# Nanobody substitutions against a flavin-nucleotide-binding protein

The target is a flavin-nucleotide-binding protein from Halobacteria.

Target sequence: MDRVEFVYTLGMSEAEVETHLERVETGVLSLASDDDAYAIPVAHHYEDGSLYVRLSTDGSSTKLSYLEETETACLTLYDVDVSGDSWSVVVTGPLRQLSDSEREAFDAAAVNESFLELRVFDEDIEAIDLEIYELEIETIAGRKTGA

Starting nanobody sequence: QVQLVESGGGLVQAGGSLRLSCAASGLAESIITAAWFRRAPGKEREFVAAIASLLGRTYYADSVKGRFTISRDHAKNTVSLQMNSLRPEDTAVYYCAAAIELDAHRLTRTDFYDYWGQGTRVTVSA

The predicted pose of the binder on its target:
């Protein structure tokens, strides 16, 4: 087997990309400020071509600073199984905080309840204030190992 | 590998309509972005339209917006371009193109697309 072919991944079908976006409950959200990167695990929700992440906004200055300064965020979903087969879906675009009216529509549709509860920090549960951002999709790339 | 074959070109009078079809075979389900480009005599290929079905998005060059409609039929692995209100300046060889990624900033660039058809000629007479 050629080493180039072994490293080479194949494009993923459109249906597989959508399935991973819909069914994989957590991913890594990468943010940036100038040349500095900041990456955190997040729960996400994908619905009808729109991608959402839920973040704590308890006043953590580091996370808030990167959320305000990032022009293009990146959400990475991936997995590697015991046989060494792997897949990834990488999505980029700007983050936009939902408006009050959009958040109310979300609550009415019970979408906010579907997010996997993910404990990112050792936070005081009394202080947790959760916000929803849309990742406005500009790029999508799906890759997987070949058979 | 994806193979693309265009059909539906021909001669039509100005104001008429024509429907181009692009049959995709091989690993056609890996296509995330499909597009049409065209090349008029003596010119370079220019972007006409693109579709990213996963997001429900279509994109059009200003010169064809409102007159042309791109669509994709996943069951038949085809990409179509409905061309209405045709003008003599629409005369060109039309090419189907496909990419295994979406990049909203590179849709009009020929180097974004991984696969290309051979082209089908459209001639619009005055």
């Amino acid at each position: 087997m050629d080493r180039v072919e072994f490293v080479y991944t194949l494009g993923m079908s459109e249906a597989e990309v959508e399935t991973h976006l819909e069914r994989v409950e957590t991913g890594v959200l990468s943010l940036a400020s100038d040349d500095d990167a900041y990456a955190i695990p997040v729960a996400h929700h994908y619905e009808d071509g729109s991608l959402y992440v839920r973040l704590s906004t308890d006043g953590s200055s580091t996370k808030l600073s990167y959320l305000e300064e990032t022009e293009t965020a990146c959400l990475t979903l991936y997995d590697v199984d015991v046989s060494g087969d792997s897949w990834s879906v990488v999505v980029t675009g700007p983050l936009r905080q939902l408006s009050d009216s959009e958040r109310e529509a979300f609550d009415a549709a019970a979408v906010n309840e579907s997010f996997l509860e993910l404990r990112v920090f050792d936070e005081d549960i009394e202080a947790i204030d959760l916000e929803i951002y849309e990742l406005e999709i500009e790029t999508i790339a799906g890759r997987k190992t070949g058979a | 590998q994806v193979q693309l074959v265009e059909s539906g070109g021909g001669l039509v009078q100005a104001g008429g309509s024509l429907r181009l079809s692009c049959a995709a075979s091989g690993l056609a389900e890996s296509i995330i972005t499909a597009a049409w480009f065209r090349r008029a005599p003596g010119k370079e290929r220019e972007f006409v339209a693109a579709i990213a079905s996963l997001l429900g998005r279509t994109y059009y060059a200003d010169s064809v917006k409102g007159r042309f409609t791109i669509s994709r039929d996943h069951a038949k692995n085809t990409v179509s371009l409905q061309m209405n209100s045709l003008r003599p300046e629409d005369t060109a060889v039309y090419y189907c193109a496909a990419a295994i990624e979406l990049d909203a900033h590179r849709l009009t660039r020929t180097d974004f697309y991984d696969y290309w058809g051979q082209g089908t000629r459209v001639t619009v007479s005055a």

All structures and binding effects here are computed predictions, best read as informed guesses rather than measurements.

## Design 1: R57F

Does R57F in CDR2 retain, exceed or fall short of the starting nanobody's binding?

Result: It is predicted to fall short. Neither version can be placed reliably on the target, so contacts cannot explain the cost of trading a positive charge for an aromatic ring. The starting sequence remains the baseline.

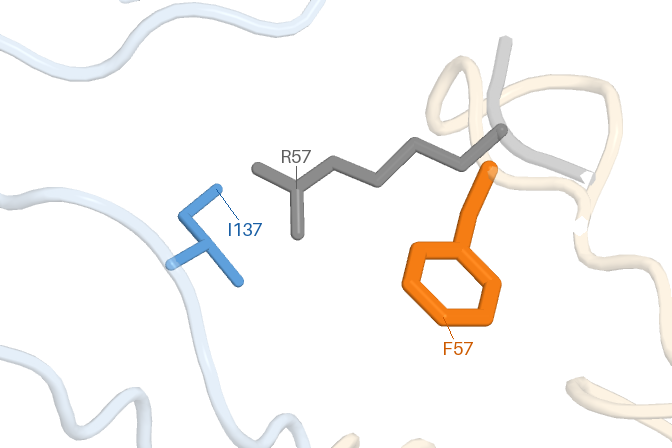
R57F near target I137, with the old side chain gray, the new one orange and target residues blue. Each close-up shows one of several predicted models, with close polar atoms joined by dashes; the text follows the consensus of the predictions, so the two can differ.

## Design 2: L54R

Does L54R in CDR2 strengthen or weaken the complex?

Result: It is expected to weaken it. A hydrophobic side chain becomes long and charged, but with no dependable pose for either, the cause is unclear. The baseline keeps L54.

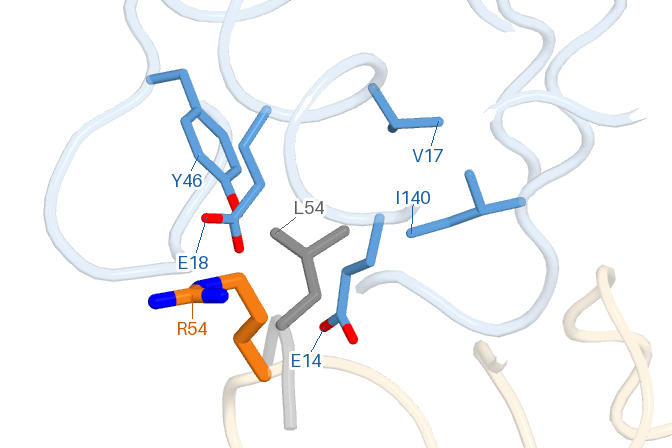
L54R with target E14, V17, E18, Y46 and I140.

## Design 3: S53D

Is the nanobody expected to keep, gain or lose binding with S53D in CDR2?

Result: It is expected to lose some binding. A small hydroxyl gives way to a negative carboxylate, and again neither version has a trustworthy pose to interpret. The baseline keeps S53.

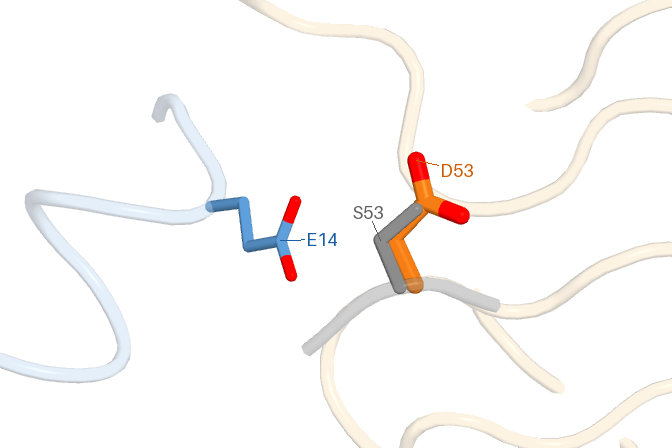
S53D beside target E14.

## Design 4: I100W

Which way does affinity move with I100W in CDR3?

Result: Predicted affinity moves downward. Tryptophan may be too bulky, though placement is too uncertain before and after to tell. The baseline keeps I100.

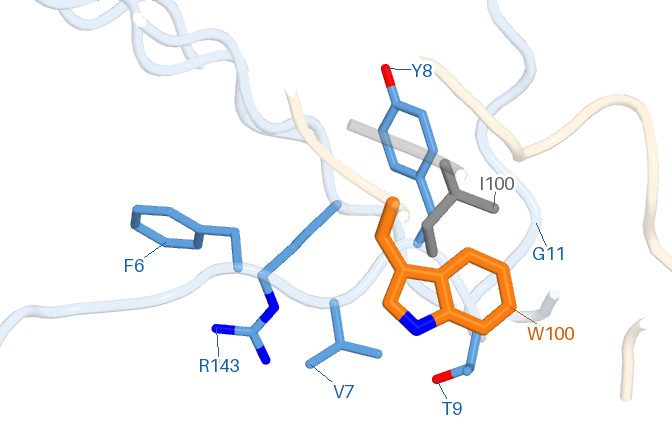
I100W with target F6, V7, Y8, T9, G11 and R143.

## Design 5: S30I

Does S30I in CDR1 improve recognition of the target?

Result: Yes, predicted recognition improves. The nanobody now settles into a defined pose, with its I30 against target G11 and M12. A nonpolar side chain plausibly suits this glycine and methionine loop better than serine does. S30I joins the baseline.

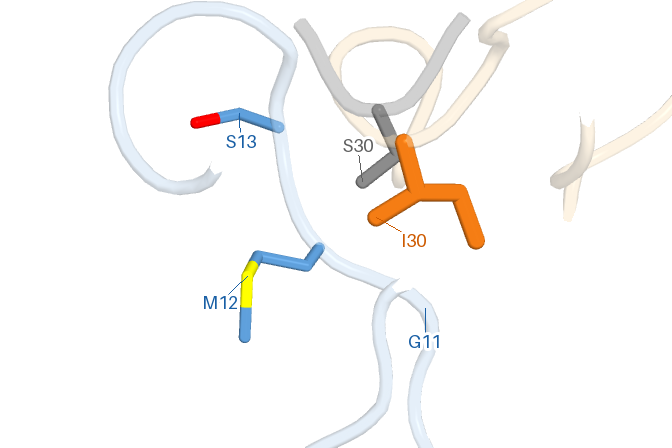
S30I beside target G11, M12 and S13.

## Design 6: D103Y

Would a variant with D103Y in CDR3 outcompete the baseline?

Result: No, it is predicted to lose by a wide margin. Binder D103 rests against T139 on a target strand, whereas tyrosine leaves no reliable pose. The ring may not fit there, and the baseline keeps D103.

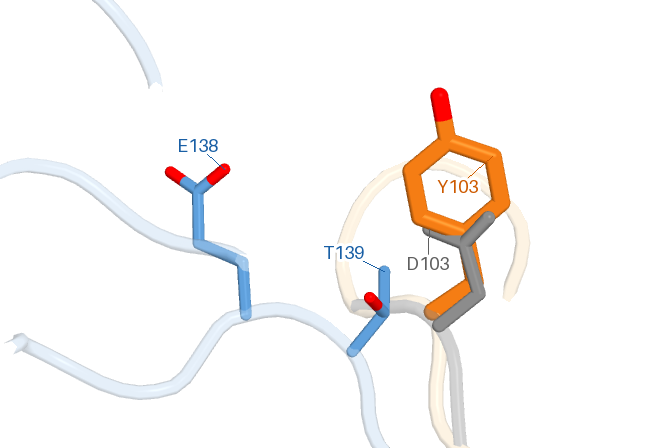
D103Y beside target E138 and T139.

## Design 7: E29L, I30Y and L55Q

With E29L and I30Y in CDR1 and L55Q in CDR2, does binding match, exceed or fall short of the baseline?

Result: Predicted binding falls far short. In the baseline, E29 touches target S13, I30 meets target G11 and M12, and L55 lies against target G49, I137 and I140. The variant has no dependable pose. Added bulk at 30 or polarity at 55 could be responsible, but no substitution is isolated, and none is kept.

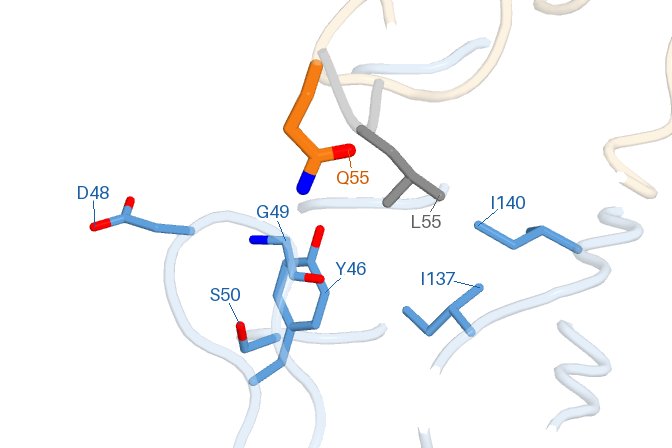
L55Q, with the variant laid onto the earlier design's pose, near target Y46, G49, I137 and I140.

## Design 8: E29D

Does E29D in CDR1 strengthen or weaken the complex?

Result: It is predicted to do neither. Both acidic side chains touch target S13, so their length seems to matter little. The baseline keeps E29.

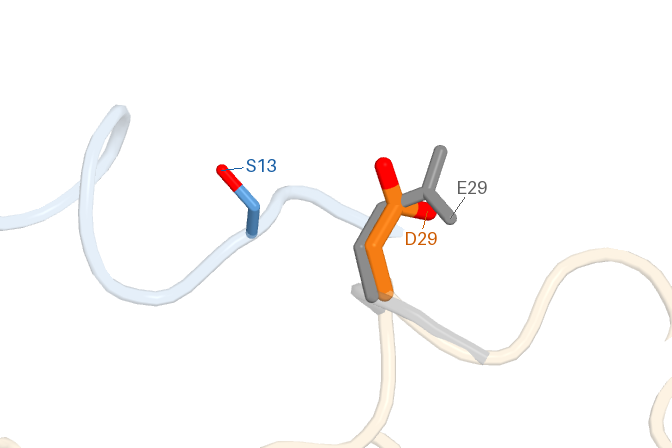
E29D beside target S13.

## Design 9: A104Y

Should we expect A104Y in CDR3 to keep, gain or lose binding?

Result: A loss is expected. Binder A104 touches target E138 and forms a backbone-to-backbone hydrogen bond with it. With tyrosine the pose becomes uncertain, perhaps because the rigid ring disturbs that pairing. The baseline is unchanged.

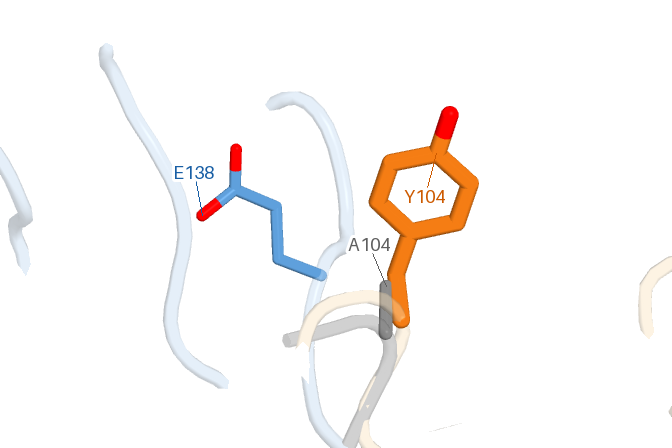
A104Y beside target E138.

## Design 10: L27N, I31P and E101S

Where does affinity move with L27N and I31P in CDR1 plus E101S in CDR3?

Result: Downward, by prediction. Binder position 27 has no lasting target contact either way, and P31 loses the faint contact I31 makes with target E14. Binder S101 still touches target A141 but gives up the salt bridge to target R143.

Elsewhere, binder E29 gains a hydrogen bond to target S13 and binder I32 meets target I140, while binder I30 and L55 lose target G11 and I140, respectively. Proline may reshape CDR1, but the effects cannot be separated. The baseline stands.

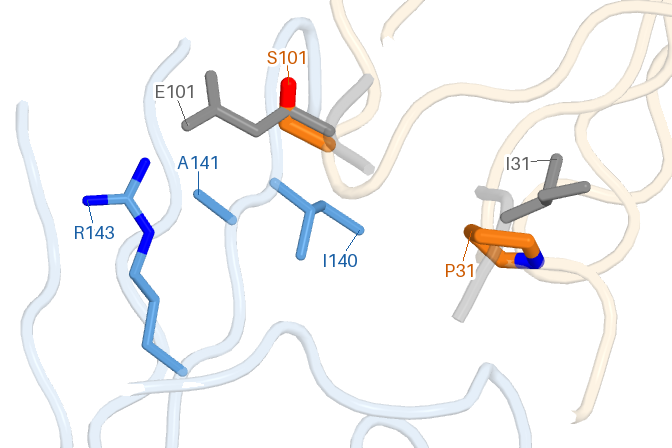
E101S and I31P with target I140, A141 and R143.

## Design 11: E101V

Does E101V in CDR3 confer better recognition?

Result: No, predicted recognition is about the same. Valine keeps the contact with target A141 and drops the salt bridge to target R143. That bridge appears dispensable, or nonpolar packing makes up for it. The baseline keeps E101.

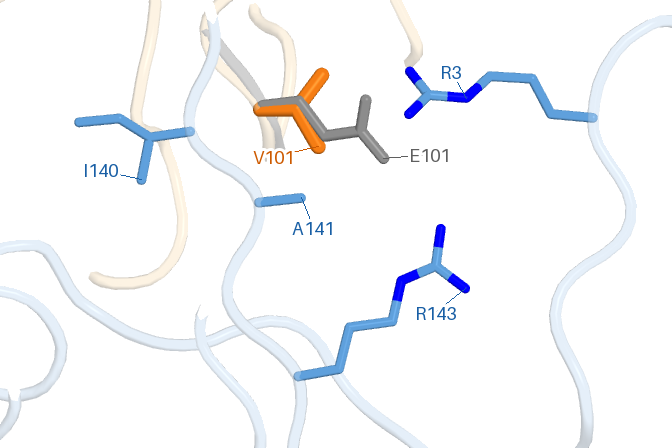
E101V with target R3, I140, A141 and R143.

## Design 12: E101Y

Would the E101Y variant outcompete the baseline?

Result: No, it is predicted to lose heavily. Glutamate's contacts with target A141 and R143 give way to an unreliable pose. Since valine is tolerated without a charge, tyrosine's bulk is the likelier problem. The baseline is unchanged.

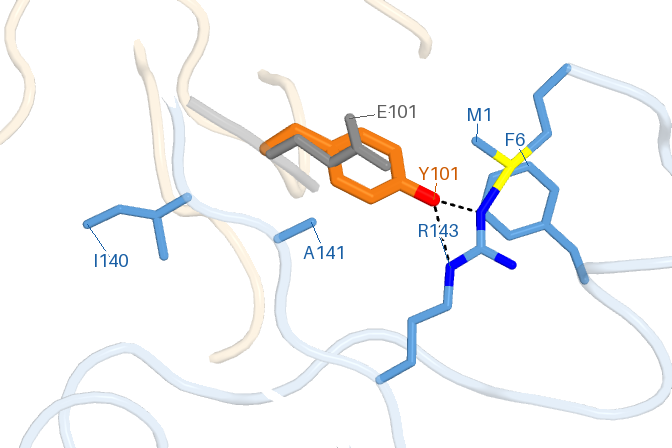
E101Y with target M1, F6, I140, A141 and R143.

## Design 13: A104L

Does A104L in CDR3 retain, exceed or fall short of the baseline's binding?

Result: It is predicted to exceed it. Like alanine, leucine touches target E138 and pairs with its backbone. It may cover that residue better while fitting more readily than tyrosine.

The contacts alone do not explain the gain: binder L54 loses target V17, binder L55 loses target I140, and binder R57 loses a hydrogen bond to the backbone of target I137. A104L joins the baseline.

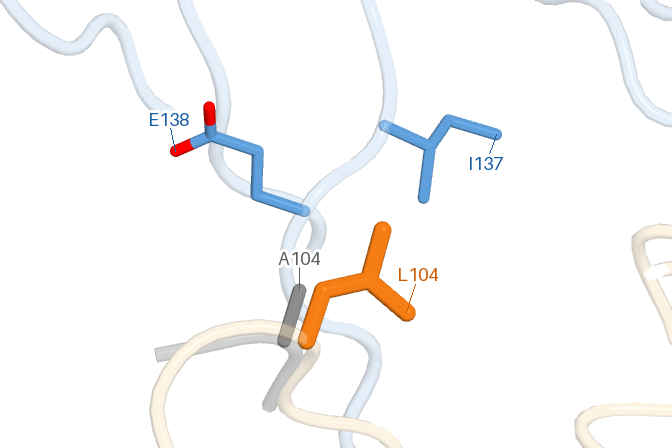
A104L beside target I137 and E138.

## Design 14: I30V, L54I and E101D

Do I30V, L54I and E101D, one in each CDR, strengthen or weaken the complex?

Result: Together they strengthen the modelled complex. Binder V30 touches target G11 and M12, where the baseline's I30 now reaches only G11. Binder I54 keeps leucine's contacts with target E14 and E18 and adds V17 and I140, spanning helix and strand. Binder D101 retains the target A141 contact and R143 salt bridge, though it no longer nestles against R143.

Better hydrophobic fit is plausible, but no single substitution can take the credit. All three enter the baseline.

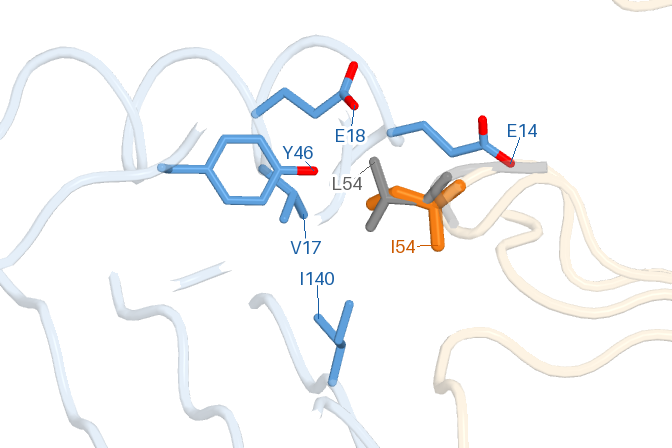
L54I with target E14, V17, E18, Y46 and I140.

## Design 15: I54V

Is I54V in CDR2 likely to keep, gain or lose binding?

Result: It is predicted to lose some binding. Valine still touches target E14, E18 and I140 and adds a backbone hydrogen bond to E14, but no longer reaches target V17. Isoleucine's extra carbon probably fills useful space, and the baseline keeps it.

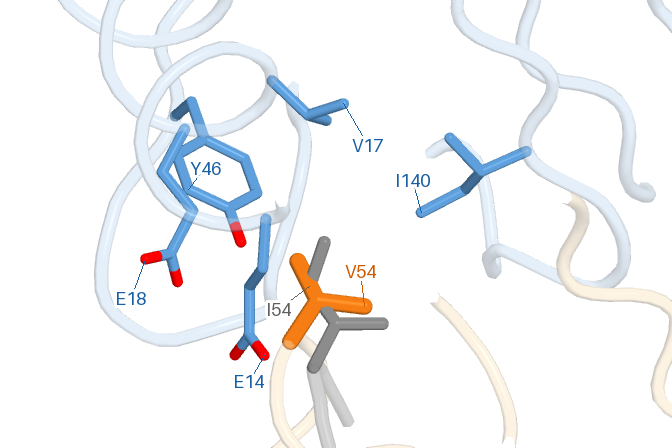
I54V with target E14, V17, E18, Y46 and I140.

## Design 16: D101E, D103K and H105K

Which way does affinity move with D101E, D103K and H105K in CDR3?

Result: Predicted affinity moves sharply downward. Binder E101 keeps the target A141 contact and R143 salt bridge, and binder K103 still touches target T139. Binder K105 replaces histidine's hydrogen bond and packing against target E138 with a salt bridge, while binder I100 loses target R143.

These modest changes do not readily explain so large a drop, and no substitution can be singled out. The baseline stands.

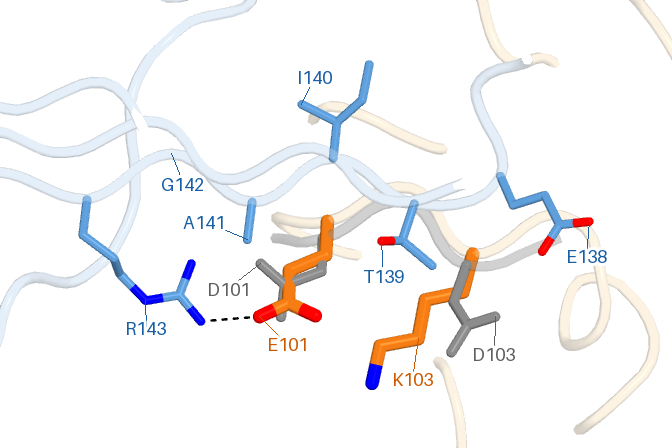
D101E and D103K along target E138 to R143.

## The resulting nanobody

Design 14 is the best overall and is predicted to bind far better than the start, with moderate confidence in its interface. Relative to the start, it carries S30V, L54I, E101D and A104L.

Final sequence: QVQLVESGGGLVQAGGSLRLSCAASGLAEVIITAAWFRRAPGKEREFVAAIASILGRTYYADSVKGRFTISRDHAKNTVSLQMNSLRPEDTAVYYCAAAIDLDLHRLTRTDFYDYWGQGTRVTVSA

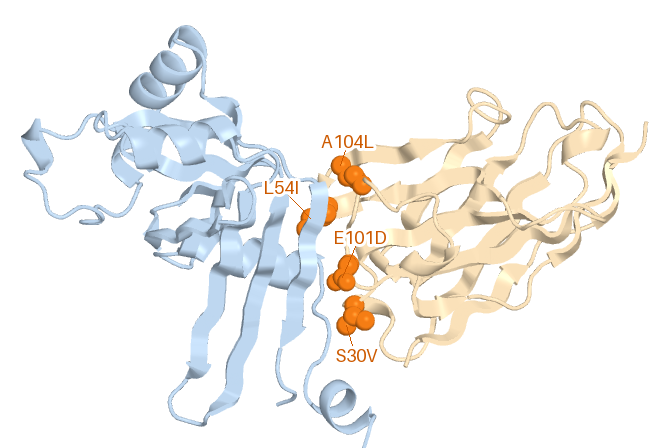
The final complex, with the target pale blue, the binder pale orange and side chains that differ from the start as orange spheres.

## What this target wants from a binder

The predictions favor a CDR3 that runs along the target strand, with binder L102 and L104 pairing with the backbones of target I140 and E138. Leucine is preferred to alanine at binder position 104. Binder D103 touches target T139, binder H105 hydrogen-bonds to target E138, and binder I100 rests on target R143. An acid at binder position 101 bridges to R143, although valine does about as well as glutamate.

Elsewhere, they favor aliphatic side chains on the binder: valine or isoleucine at 30 for target G11 and M12, isoleucine at 54 for target V17 and I140, and leucine retained at 55 for target I137. Target E14 is held by packing from binder I32, a hydrogen bond from binder S53 and a salt bridge from the binder's framework R72.

They disfavor tyrosine at binder positions 101, 103 and 104 and valine at 54, along with R57F, L54R, S53D and I100W in the starting sequence. Tyrosine at 30, proline at 31, glutamine at 55 and lysine at 103 or 105 are suspect only as parts of combinations.